Side-chain changes in a minibinder against a bS18 acetyltransferase

The target is [ribosomal protein bS18]-alanine N-acetyltransferase from Idiomarina.

Target sequence: MNVNVERAQLSDLDNLVRLERATFNYSCISRRSFKHLISSATAYCWVVRDGNRLLGYALVLTRKNSSVWRLYSIAVAPEARGKGIGQKLMDELISCARKSQAKALSLEVKSDNKAAIAWYQDCGFETIDVLANYYDDSSDGLKMRFTFDPESP

Starting binder, the first template: MTRLERLIRRLERLLKKYGYDDEESRKFVEEMRRKGADGKNYQEYKYELFLFFYIYIDGNPEAQDELFKDFEGDD

All structures and binding outcomes here are computed predictions, and none has been measured.

The binder is first changed by F68L, and predicted binding is impaired. In helix 4, F68 rests against target R63, and leucine keeps that contact. A flat ring may cover the long arginine side chain better than a smaller, branched group does. The template keeps F68.

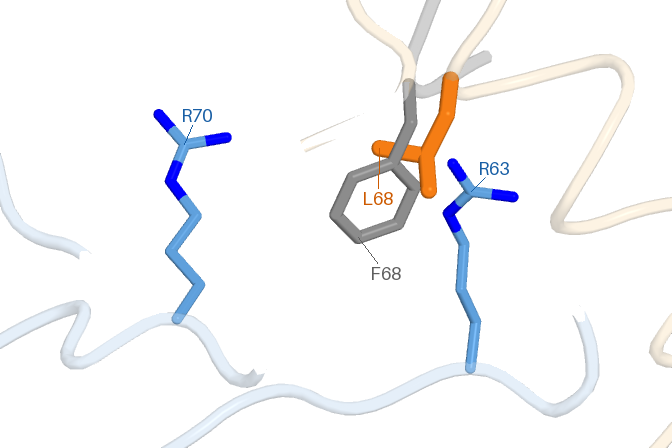
F68L beside target R63 and R70, with the old side chain gray, the new one orange and target residues blue. In every panel, a dashed line is a polar contact in that particular model; only those that persist from model to model count as bonds in the text.

The Y42H + D58Y variant loses predicted affinity. Position 42, in helix 3, gives up its backbone hydrogen bond to target D136. In the loop after that helix, D58 hydrogen-bonds to target S40 and T42, whereas tyrosine only lies against T42. Either loss of polar pairing could be responsible, and neither change is kept.

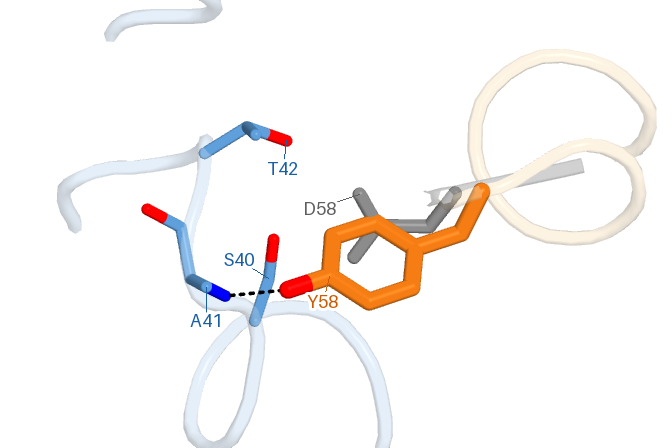
D58Y with target S40, A41 and T42.

Following E24D, the complex shows essentially unchanged binding in the model. E24, in helix 2, forms a salt bridge with target R32, while aspartate, one methylene shorter, makes no lasting contact. The bridge apparently contributes little, and the template stays as it is.

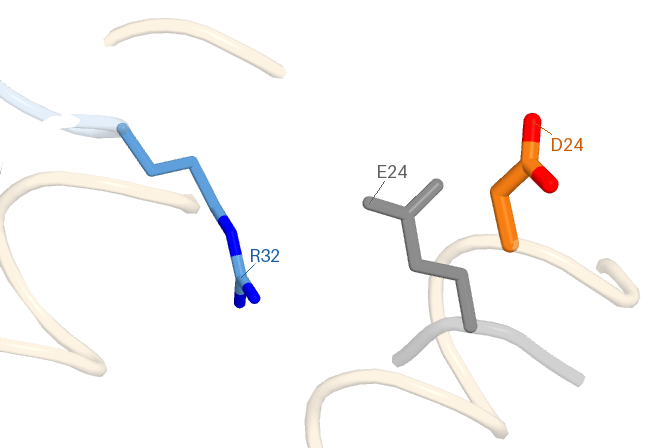
E24D with target R32.

For predicted binding, N41K + F68L is detrimental. Binder loop residue 41 trades a backbone hydrogen bond to target D136 for simple packing, and L68 scarcely reaches target R63. Since F68L is unfavorable alone, the lysine need not be at fault. The candidate is set aside.

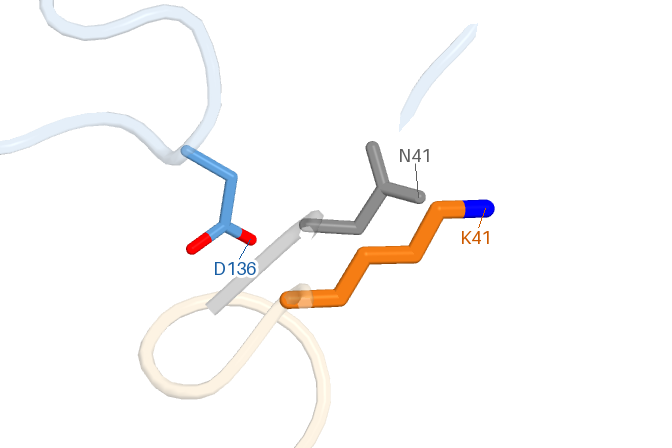
N41K with target D136.

The binder is next changed by Y47F + I55Y, and predicted binding is enhanced. Both positions lie in helix 3. Y47 hydrogen-bonds to target E108 and has a backbone hydrogen bond with target Y72; phenylalanine instead packs against target Y134. I55 touches target S33, H36 and L37, while the longer tyrosine lies along H36 and S40. Binder F28 and E31 also engage target R32. Better aromatic packing may outweigh the lost hydrogen bonds, although neither change can be credited alone. This candidate becomes the template.

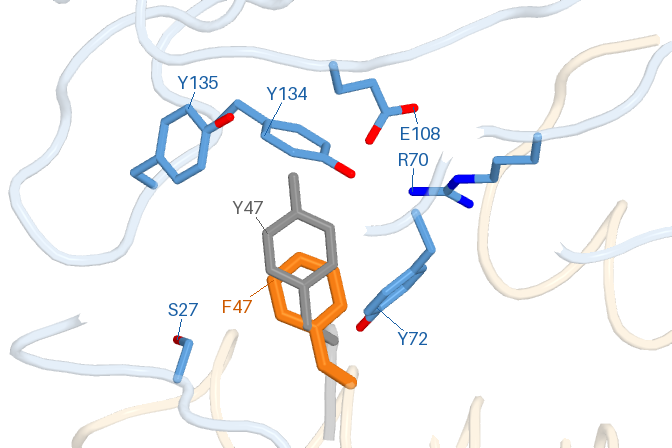
Y47F amid target residues including Y72, E108 and Y134.

The Y42R + F50E variant suffers a large loss of predicted affinity. R42 preserves the backbone hydrogen bond to target D136. F50, in helix 3, packs against the target strand residues L61 and Y72, and glutamate abandons them for a salt bridge with target R70. The ion pair probably cannot repay the cost of putting a charge in place of a hydrophobic ring, though R42 may share the blame. Both changes are dropped.

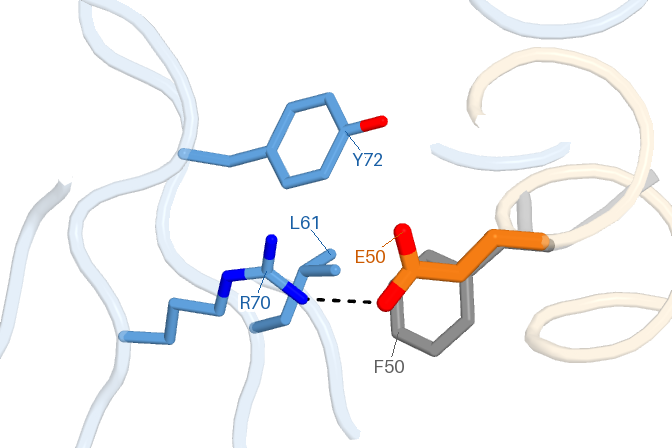
F50E with target L61, R70 and Y72.

Following F47K, the complex shows improved binding in the model. Lysine leaves target Y134, packs against target S27 and Y72, and hydrogen-bonds to the S27 backbone. The site seems to suit a flexible hydrocarbon stem ending in a hydrogen-bond donor, which phenylalanine lacks. The binder's tail also gains hydrogen bonds, from D74 to target K143 and from D75 to target S66. K47 joins Y55 in the template.

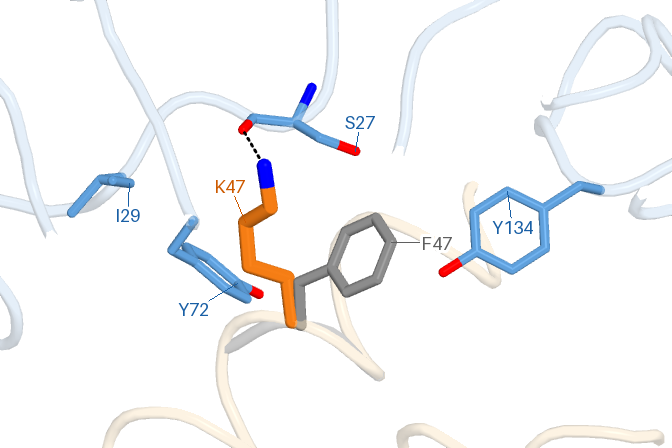
F47K with target S27, I29, Y72 and Y134.

For predicted binding, F50V + Q64E is strongly detrimental. Valine loses target L61 and only grazes target Y72. In helix 4, E64 makes closer contact than glutamine did, lying against target R63 and hydrogen-bonding to the backbone of target K64. The likelier cause is therefore the space left unfilled by the small valine, although the pair does not isolate it. The template is retained.

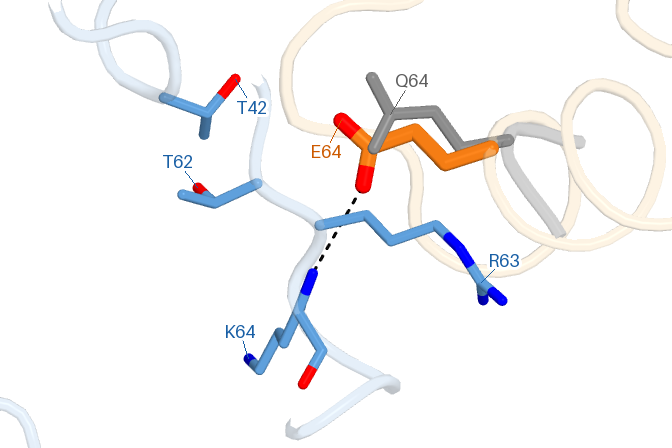
Q64E with target T42, T62, R63 and K64.

Changing the binder by Y42H alone has no net effect on predicted binding. Histidine maintains the backbone hydrogen bond to target D136, an interaction that needs no particular side chain. This points to D58Y as the cause of the earlier paired loss, although the template then was different. Y42 stays.

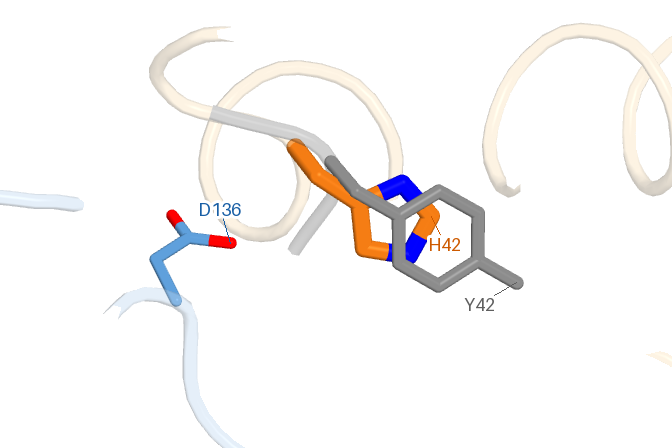
Y42H with target D136.

The E62Q variant keeps about the same predicted affinity. Glutamate and glutamine at this helix 4 position both merely brush target N65, so the charge appears to matter little at the rim of the interface. The change is not adopted.

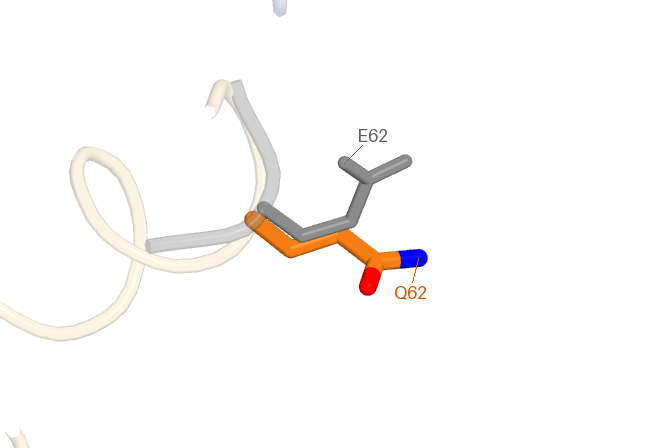
E62Q, with no target residue near enough to be drawn.

Following Y55N + D75V, the complex shows severely impaired binding in the model. Asparagine touches target H36 and L37 but lacks the tyrosine's reach to S39 and S40. At the binder's C-terminus, D75 has a salt bridge to target R63, a hydrogen bond to S66 and packing with V68, all of which valine forfeits. Lost ring surface and lost charge pairing may both contribute. Neither change is carried forward.

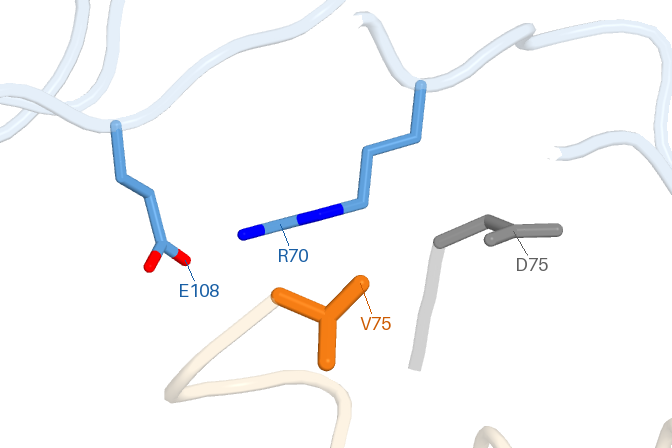
D75V with target R70 and E108, the old binder superimposed on the new pose.

For predicted binding, L51K + E72H is highly detrimental. L51, in helix 3, sits in a largely hydrophobic patch formed by target I29, S33, L37 and Y72. Lysine has the same neighbors, but none can balance its charge, so burial is probably costly. In helix 4 of the binder, H72 gains a backbone hydrogen bond to target K143 and avoids the glutamate's closeness to the like-charged target E108, but loses the salt bridge to target R70. The candidate is discarded.

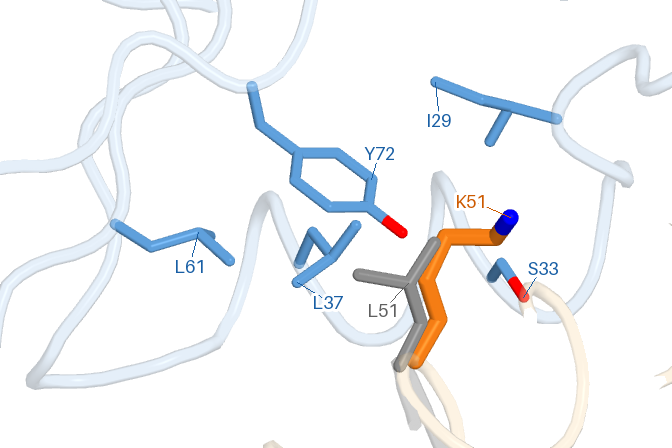
L51K with target I29, S33, L37, L61 and Y72.

When the binder is changed by F50M + L51I, predicted binding stays about level. Methionine holds target Y72 but not L61, which binder F68 now contacts. Isoleucine retains target S33, L37 and Y72 while losing I29. Hydrophobic residues of roughly the original size seem to be tolerated, perhaps helped by new hydrogen bonds from binder R3 and K46 to target Y134. The template is unchanged.

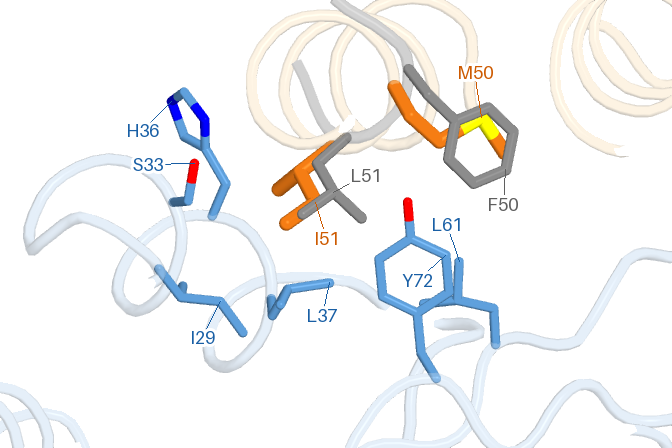
F50M + L51I amid target residues including I29, L37, L61 and Y72.

The F50L + L51F variant loses predicted affinity. Leucine at 50 touches only target Y72, while phenylalanine at 51 adds target L59 and L61 to that position's neighbors. Binder K47, however, loses its packing against target S27 and Y72, and binder Q43 its packing against target Y135. Moving the ring along by one residue may disturb how helix 3 is seated. The swap is not kept.

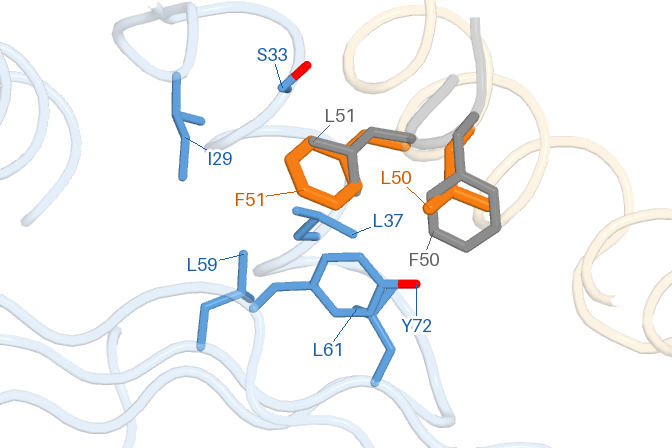
F50L + L51F amid target residues including L37, L59, L61 and Y72.

Following N41K + P61N, computed binding is much the same. Binder residue 41 hardly meets target D136 in either form, and asparagine at 61, in helix 4, leans on target K64 as proline does. Neither position appears demanding, and the template stands.

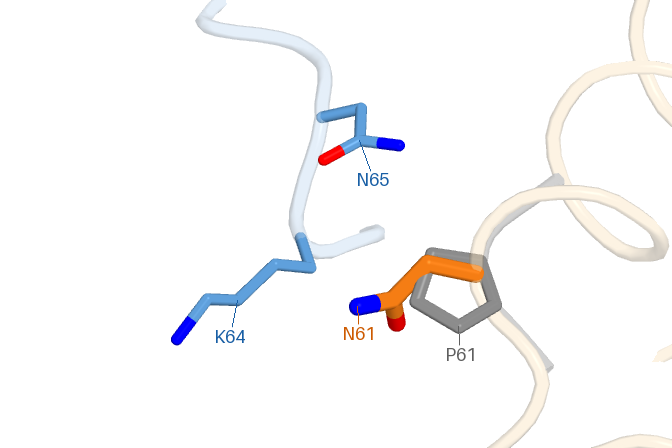
P61N with target K64 and N65.

For predicted binding, D74G is neutral. This tail position exchanges a backbone hydrogen bond with target K143 for one with target R63. Its carboxylate seems dispensable, but removing it brings no advantage, so D74 remains.

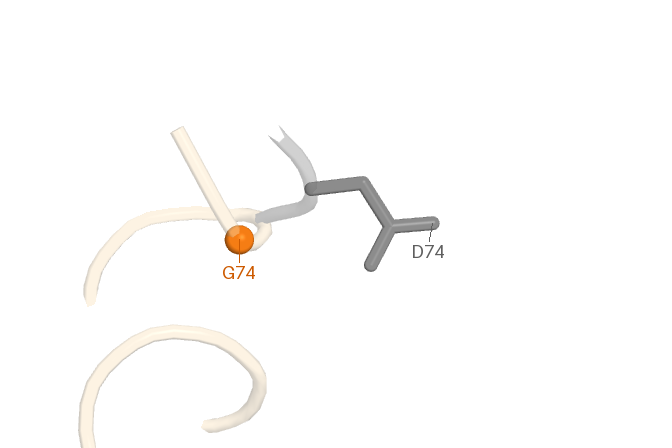
D74G, with no target residue close enough to show.

The binder is changed by P61S, with no net effect on predicted binding. Serine keeps the contact with target K64 and adds a hydrogen bond to target N65. Such a bond may do little more than replace one to water. The template keeps proline.

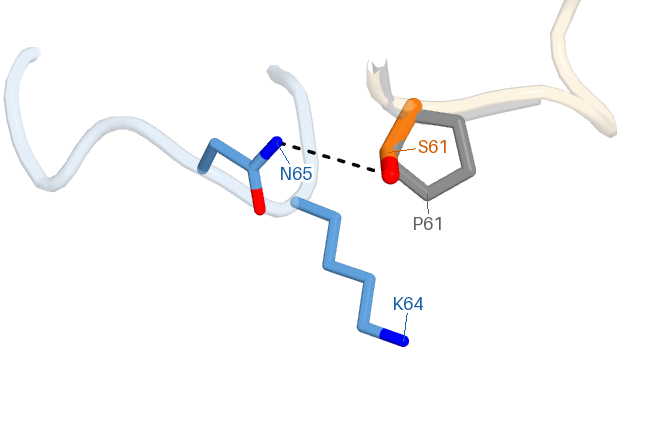
P61S with target K64 and N65.

The best design of the series is the template carrying Y47K + I55Y relative to the start. It is predicted to bind far better than the starting binder, and its interface is modelled with confidence.

Final binder sequence: MTRLERLIRRLERLLKKYGYDDEESRKFVEEMRRKGADGKNYQEYKKELFLFFYYYIDGNPEAQDELFKDFEGDD

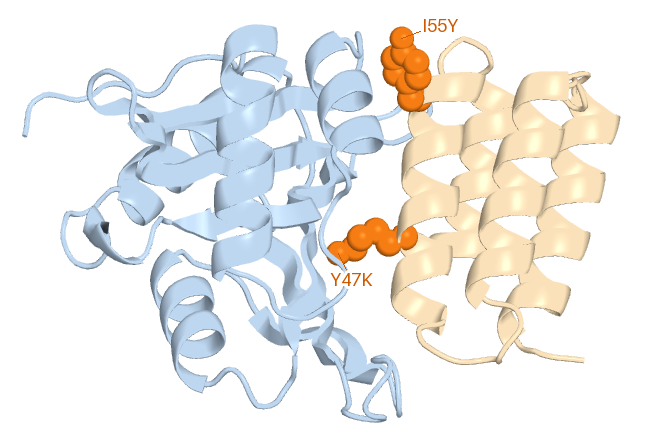
The whole final complex, with the target pale blue, the binder pale orange and the side chains changed by Y47K + I55Y as orange spheres.

Against this target, the predictions favor a hydrophobic center on binder helix 3. Position 50 needs a large nonpolar side chain against target Y72, and position 51 a medium aliphatic one near target L37; phenylalanine with leucine and methionine with isoleucine serve about equally. Lysine is preferred at 47, where it reaches the target S27 backbone. Tyrosine appears to suit 55, along target H36, S39 and S40, although that evidence comes only from paired changes. Binder Q43 and Y54 combine packing with hydrogen bonds but are never varied.

Around this center, the favored design has F68 against target R63 and acidic residues facing hydroxyl or basic partners: D58 with target T42, D65 and D75 with target R63, and E72 with target R70. Binder positions 24, 41, 42, 61, 62 and 74 allow some variation. The predictions argue against leucine at 68 and, from paired changes, against charge at 50 or 51, a small residue at 50, moving the ring from 50 to 51, a bulky residue at 58, and removing the ring at 55 together with the acid at 75.